The target is a Cro/CI family transcriptional regulator of prophage MuSo1, from an unclassified Marinomonas, or possibly one domain of it. Its binding site consists mostly of beta strands, with exposed backbone, hydrophobic patches and several charged side chains.

Target sequence: MTLDSNSRDIAMYARGDSMEPTIYSGDSLVIDKTMSSVTSDGGIYVINYDGELFVQRVQKQFHGTVEITSDNKNYGDIVIPSSDLNTLRIIGRVVWSGHPMI

Starting minibinder, 65 residues: SPVEPVTSPRELYQMFKTWLRQPDGSEEEAKRVFRIFLDIAKDQGGDVAEWRRLYRERLEKRRRQ

Here is the predicted structure of the unmutated complex.
Amino acid sequence: MTLDSNSRDIAMYARGDSMEPTIYSGDSLVIDKTMSSVTSDGGIYVINYDGELFVQRVQKQFHGTVEITSDNKNYGDIVIPSSDLNTLRIIGRVVWSGHPMI
Amino acid sequence: SPVEPVTSPRELYQMFKTWLRQPDGSEEEAKRVFRIFLDIAKDQGGDVAEWRRLYRERLEKRRRQ
Repeated sequence: MTLDSNSRDIAMYARGDSMEPTIYSGDSLVIDKTMSSVTSDGGIYVINYDGELFVQRVQKQFHGTVEITSDNKNYGDIVIPSSDLNTLRIIGRVVWSGHPMI
Repeated sequence: SPVEPVTSPRELYQMFKTWLRQPDGSEEEAKRVFRIFLDIAKDQGGDVAEWRRLYRERLEKRRRQ
């Protein structure tokens, strides 16, 4: 299995402020694509939602429901029932983020 | 927040250098992040031996502290 041949999707920049104060616009993100299963403890993931890529907090809830939350409290949460999970693809888990000094 | 992929080997290298300077929570977490950087560098035709050397130097520096 040579999954690392598609590596350009593993390093990304965040844009926008929806994950402040955890992630700021312009922050560097390193994503582990082998960690594409959402847990009940949750984590920060890069997701494809309805054809667009986002970094959000994602948590598995009861009955197969997935909750997508923004750490910035000025943004609302999204709850996806198990019947609609086909609109959501988990790209991978953010395992490091950092402020570029440049 | 929307995200944008890193498409430049130069930007990737600067991101790696930034990571090398920052403290980590554990050796296990550092190894995971390093593996991902190496995988990306390999795909871009980067100098994997150089990246391994820099990571080794970081580990030695941290042990002295």

The binder begins with a short strand that pairs with the target's backbone around Tyr13, Arg15 and Val55. Its first helix lies across the target's Ala11, Tyr13 and Trp96, and its second covers Ile10, Val30, Asp32 and Val95.

Nothing here is measured in a lab: the structures are computed, and each effect is judged by how a prediction model rates the interface. Every variant is made from, and compared with, the best design so far, called the template.

Phenylalanine in place of Pro2, together with valine in place of Trp19, is predicted to be unfavorable for binding. Phe2 keeps its backbone hydrogen bond to the target's Arg15 but stops packing against it. The much smaller Val19 still touches the target's Trp96, yet the binder's Met15 loses its packing there and Gln22 its hydrogen bond. That patch may be loosening, though neither edit is tested alone.

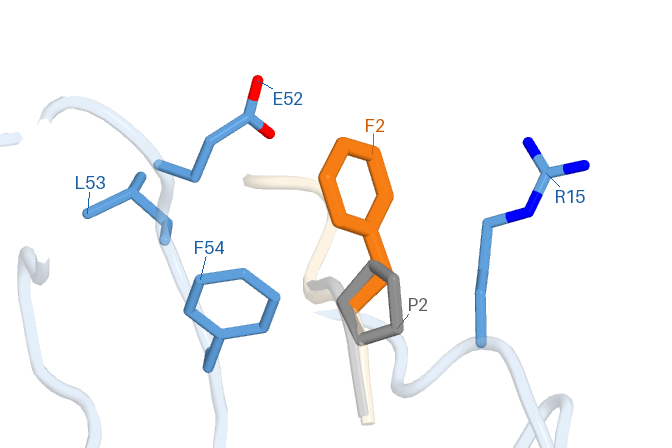
Phenylalanine in place of Pro2 near the target's Arg15 and Phe54, with the old side chain gray, the new one orange and target residues blue. Dashes in these pictures mark polar contacts in a single prediction; the text counts only contacts that most of the models share.

Next comes threonine in place of Val33, which diminishes predicted binding. Valine, on the second helix, rests against the target's Val95 and Trp96, while threonine reaches only Trp96. The two are similar in size, so the likely problem is a polar hydroxyl on a greasy surface.

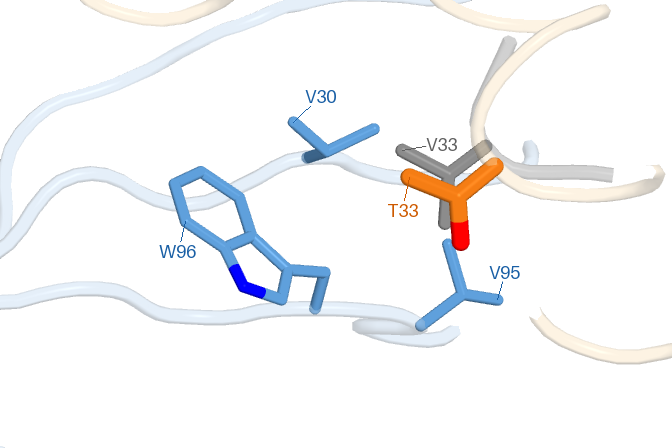
Threonine in place of Val33, beside the target's Val30, Val95 and Trp96.

Should the binder carry histidine in place of Phe37, its affinity is expected to fall sharply. Phenylalanine extends from the second helix onto the target's Val30 and Trp96. A more polar ring probably suits them poorly, but the model cannot place this variant reliably, leaving no new contacts to inspect.

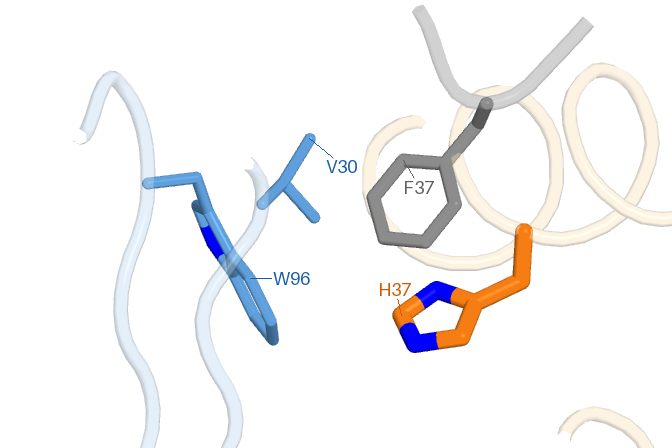
Histidine in place of Phe37, with the target's Val30 and Trp96.

By the model's reckoning, phenylalanine in place of Glu4 and leucine in place of Ile36 make a weaker binder than the template. On the strand, Phe4 still lies against the target's Arg15 but cannot form glutamate's salt bridge. On the second helix, Leu36 keeps the target's Val30 and Asp32 but lets go of Ile10. Either loss could matter.

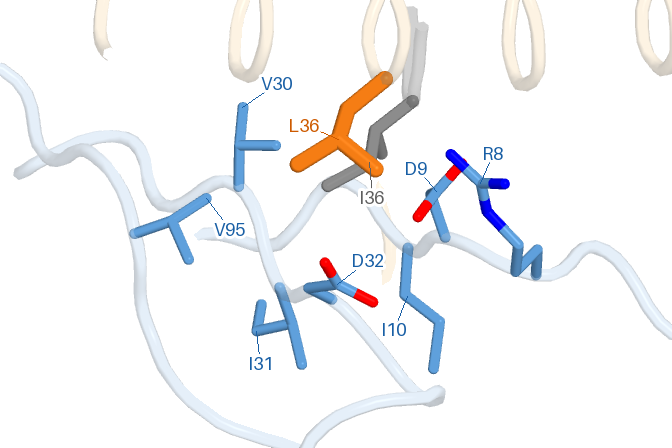
Leucine in place of Ile36, near the target's Ile10, Val30 and Asp32.

Glutamate in place of Arg32, with threonine in place of Phe37, is computed to be very unfavorable for binding. No dependable bound structure emerges. The binder's Arg32 forms a salt bridge with the target's Asp32, which glutamate would presumably repel. Threonine, like histidine before it, also brings polarity to the hydrophobic patch facing position 37.

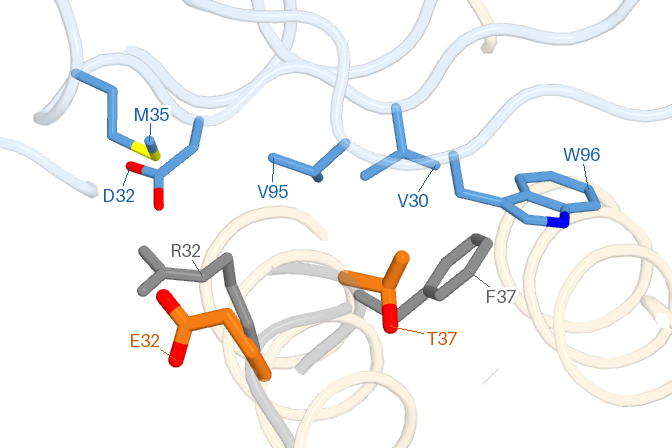
Glutamate in place of Arg32 and threonine in place of Phe37, overlaid on the template's pose near the target's Val30, Asp32 and Trp96.

Here aspartate in place of Pro5 is examined with histidine in place of Asp43. Predicted binding is essentially unaffected, and the template stays. The strand's position 5 only grazes the target either way. On the second helix, His43 gives up a hydrogen bond to the target's Ser7 and leans on Arg8, perhaps an even trade.

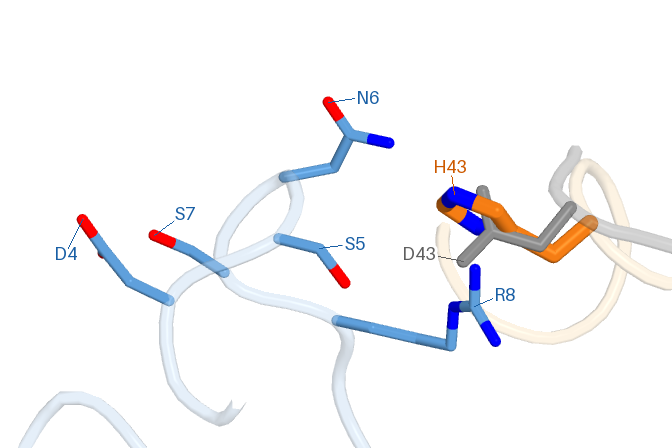
Histidine in place of Asp43, beside the target's Ser7 and Arg8.

If the binder takes phenylalanine in place of Trp19 and isoleucine in place of Phe37, its predicted affinity rises. Phe19 stays on the target's Trp96, while Ile37 leaves that ring and keeps Val30. The binder's Thr18 and Val33 pick up the target's Gly98 and Val30, respectively. Smaller side chains that remain hydrophobic may let the helices settle more snugly. Both edits enter the template.

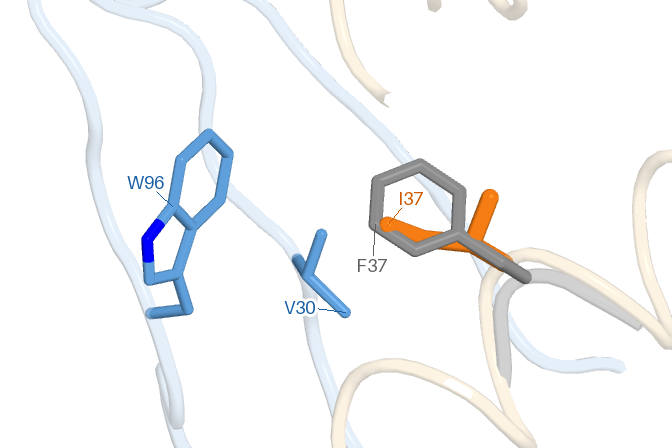
Isoleucine in place of Phe37, with the target's Val30 and Trp96.

The model rates the variant with threonine in place of Glu11 and phenylalanine in place of Met15 a far weaker binder than the template. Both sit on the first helix. Thr11 swaps packing on the target's Tyr13 for a hydrogen bond from its backbone. Phe15 keeps methionine's target partners, Ala11, Ser28 and Trp96, and adds Tyr13, Leu29 and Val30. These contacts do not explain the drop, though a rigid ring may fit less easily than flexible methionine.

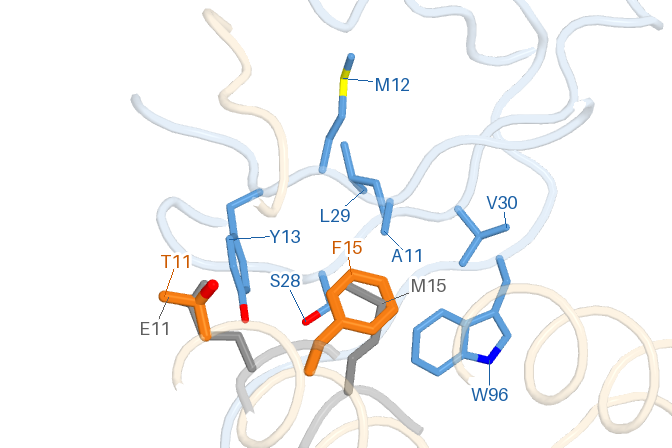
Phenylalanine in place of Met15 and threonine in place of Glu11, near the target's Tyr13, Ser28 and Trp96.

Lysine in place of Ile36 is favorable for predicted binding. Isoleucine lies against two target acids, Asp9 and Asp32, without any charge to offer them. Lysine forms salt bridges with both, while its long chain keeps the target's Val30 and reaches Val95. It appears to suit both the charged and greasy parts of this spot, and it joins the template.

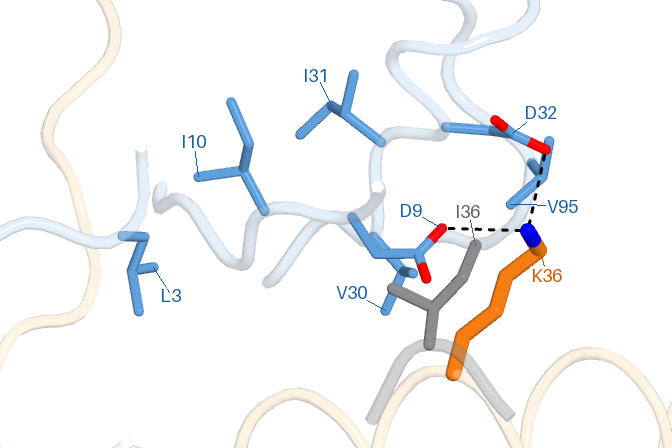
Lysine in place of Ile36, among the target's Asp9, Val30, Asp32 and Val95.

Now consider valine in place of Ile40, one turn along the same helix. Modelled binding is greatly diminished. Isoleucine spans the target's Asp9, Ile10 and Ala11, whereas valine, one carbon smaller, misses Ala11. The binder's Thr18 also loses the target's Pro100. Isoleucine's extra reach seems to be important.

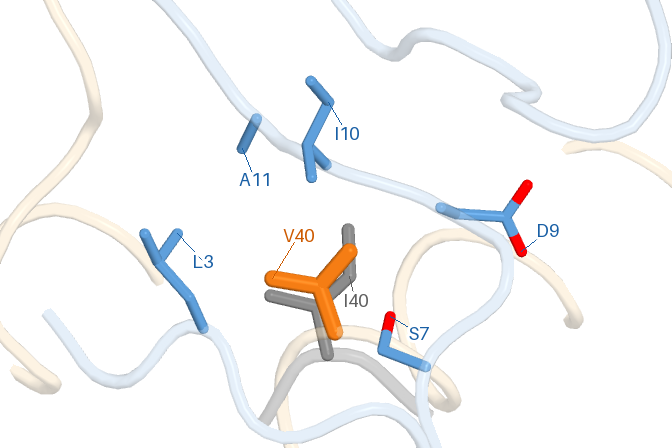
Valine in place of Ile40, beside the target's Asp9, Ile10 and Ala11.

Should the binder carry glutamate in place of Val3 and arginine in place of Gln22, its computed affinity will fall steeply. Glu3 brings a charge to a hydrophobic surface and loses valine's packing and backbone bond with the target's Leu53. Nearby, the binder's Ser1 loses its hydrogen bonds to the target's Ser18. In the loop between the helices, Arg22 drops glutamine's bonds to the target backbone at Ser97 and His99. Both regions could contribute.

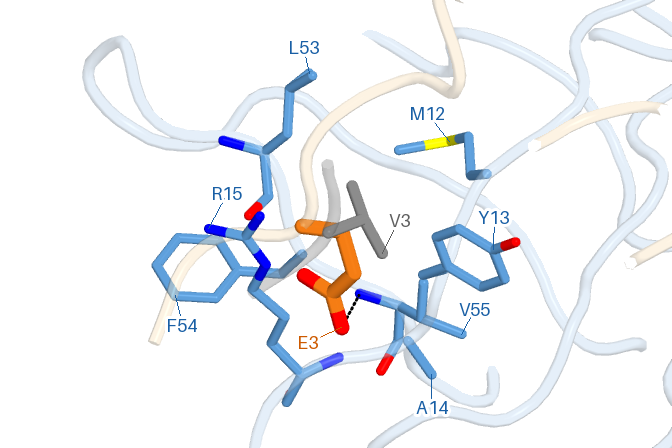
Glutamate in place of Val3, near the target's Met12, Leu53 and Val55.

In the model's estimation, glutamine in place of Phe19 plus arginine in place of Gln44 gives a much weaker binder than the template. Gln19 still meets the target's Trp96, but a polar amide is probably a poor substitute for an aromatic ring. Position 44, on the second helix, goes from no steady contact to brushing the target's Thr2 and Ser5, so Gln19 is the likelier cause, though it is not isolated.

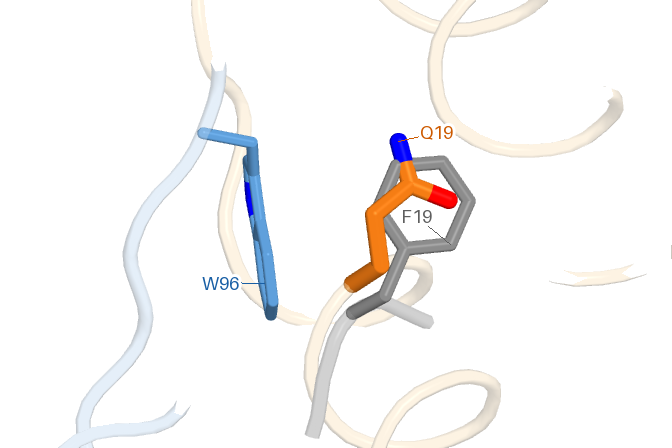
Glutamine in place of Phe19, with the target's Trp96.

Isoleucine in place of Leu12 is predicted to be neutral for binding, and it is not kept. From this spot on the first helix, both isomers only skim the target's Ala11, so moving the branch point plausibly changes little.

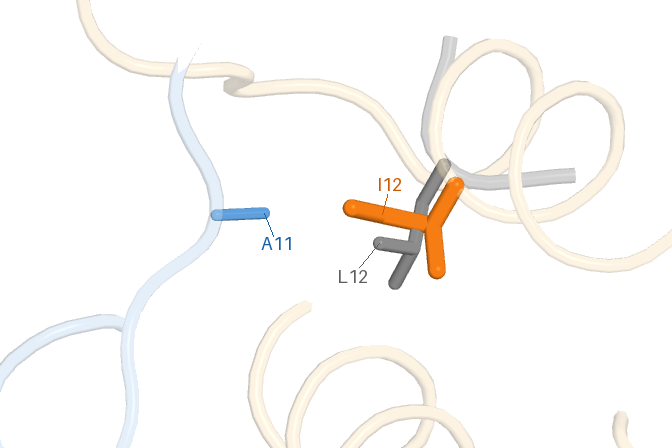
Isoleucine in place of Leu12, with the target's Ala11.

The next variant has methionine in place of both Pro2 and Leu12. Predicted binding is enhanced, and both edits pass into the template. The binder's Met12 now sits against the target's Ala11, probably thanks to its longer, unbranched chain. Met2 retains the backbone bond to the target's Arg15 and the contact with Phe54, but no longer packs against Arg15. The new Ala11 contact is a plausible explanation, although the gain belongs to the pair.

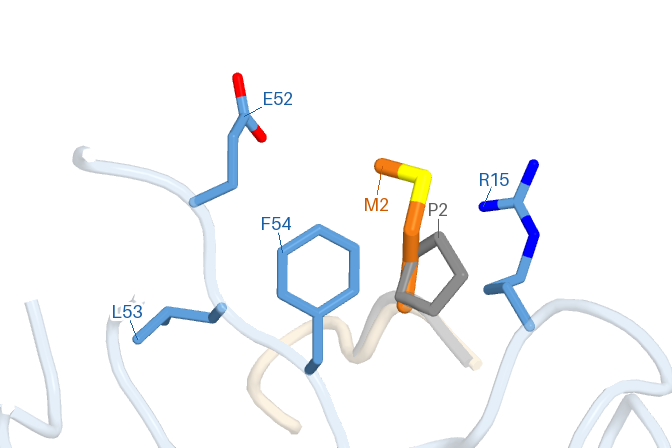
Methionine in place of Pro2, near the target's Arg15 and Phe54.

Give the binder tyrosine in place of both Met12 and Gln22, and its affinity is predicted to plunge. Tyr12 keeps the target's Ala11 and adds Met1, while the binder's Met15 comes off the target's Trp96. Tyr22 trades glutamine's hydrogen bonds with the target's Ser97 and His99 for one from its backbone to Trp96. Added bulk may be shifting the first helix.

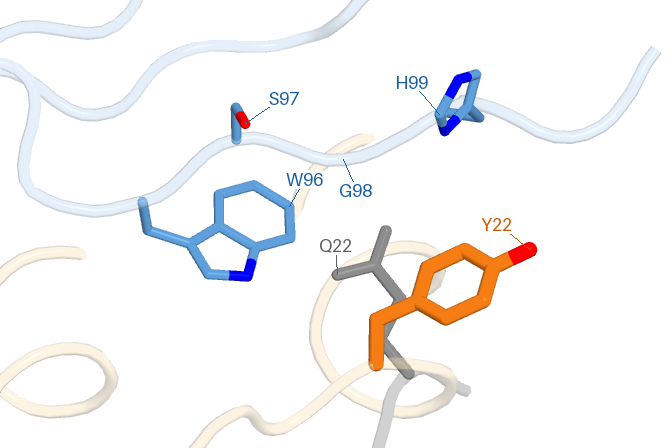
Tyrosine in place of Gln22, beside the target's Trp96, Ser97 and His99.

By the model's reckoning, proline in place of Met2 with aspartate in place of Glu11 binds about as well as the template, which is retained. Pro2 regains its packing on the target's Arg15, and Asp11 adds a hydrogen bond to the target's Tyr13. This hints that Met2 is dispensable, unless Asp11 offsets its loss.

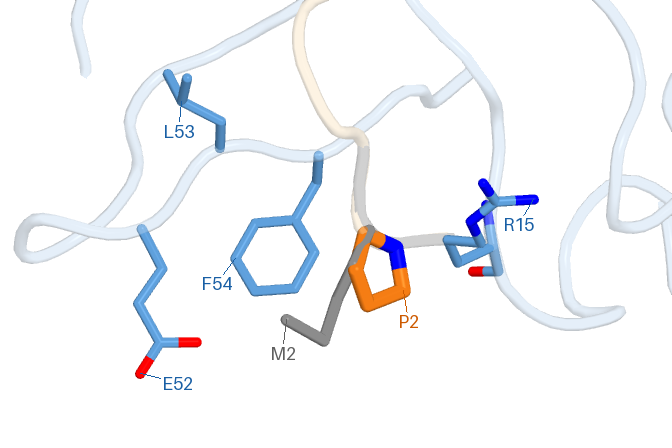
Proline in place of Met2, near the target's Arg15 and Phe54.

Leucine in place of Pro5, paired with tyrosine in place of Gln22, is neutral for modelled binding, so neither is adopted. Leu5 turns proline's glancing touch into packing on the target's Thr2, Ile10 and Met12, while Tyr22 again forfeits the loop's bonds to Ser97 and His99. Either these effects cancel, or Tyr22 is tolerated and the earlier double-tyrosine drop owes more to the binder's Tyr12.

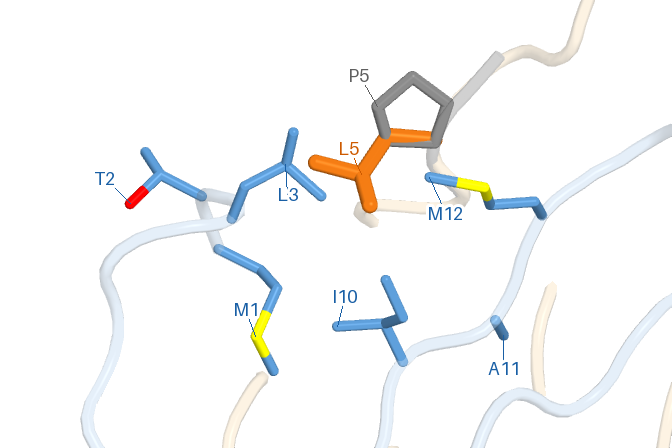
Leucine in place of Pro5, among the target's Thr2, Ile10 and Met12.

Here glutamate in place of Val6 is examined with aspartate in place of Lys36. Predicted binding is severely diminished, and the model finds no reliable placement. Val6, just past the binder's strand, nestles against the target's Ala11, Met12 and Tyr13, where a charge is probably unwelcome. Asp36 would replace lysine's salt bridges with likely repulsion from the target's Asp9 and Asp32.

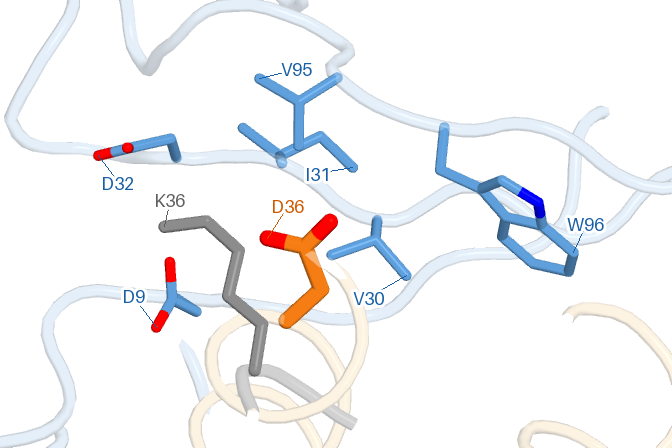
Aspartate in place of Lys36, overlaid on the template's pose near the target's Asp9, Val30 and Asp32.

The best design overall carries Met2, Met12, Phe19, Lys36 and Ile37. It is predicted to be a far better binder than the starting design, and its interface is modelled with confidence.

Final sequence: SMVEPVTSPREMYQMFKTFLRQPDGSEEEAKRVFRKILDIAKDQGGDVAEWRRLYRERLEKRRRQ

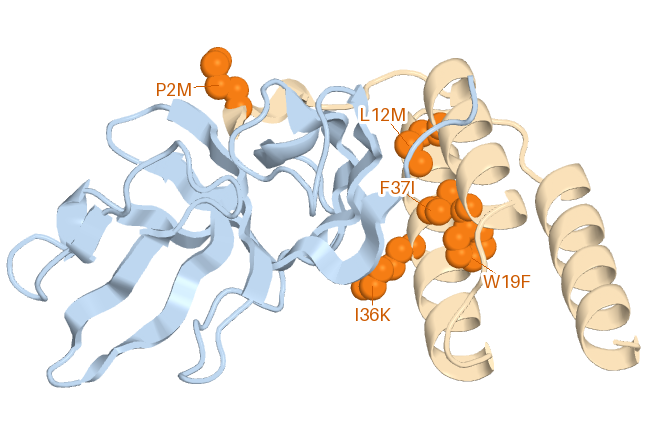
The final complex, with the target pale blue, the binder pale orange and side chains that differ from the start as orange spheres.

For this target, the predictions favor a binder whose opening residues pair with the target's backbone, with hydrophobic valines at positions 3 and 6 and a glutamate at 4 facing the target's Arg15. On the first helix, they lean toward flexible methionines at 12 and 15 by the target's Ala11 and an aromatic ring at 19 against its Trp96, although these preferences come from paired edits. Binder positions 2, 5 and 43 appear more forgiving.

The clearest evidence concerns the second helix, where the predictions favor a long, positive side chain at 36 between the target's Asp9 and Asp32, surrounded by hydrophobic ones: valine at 33 and isoleucines at 37 and 40. They argue against polar residues at 33 or 37 and against shortening position 40. With less certainty, they also discourage a polar residue at 19, bulky rings at 12 or 15, and acids at 3, 6, 32 or 36.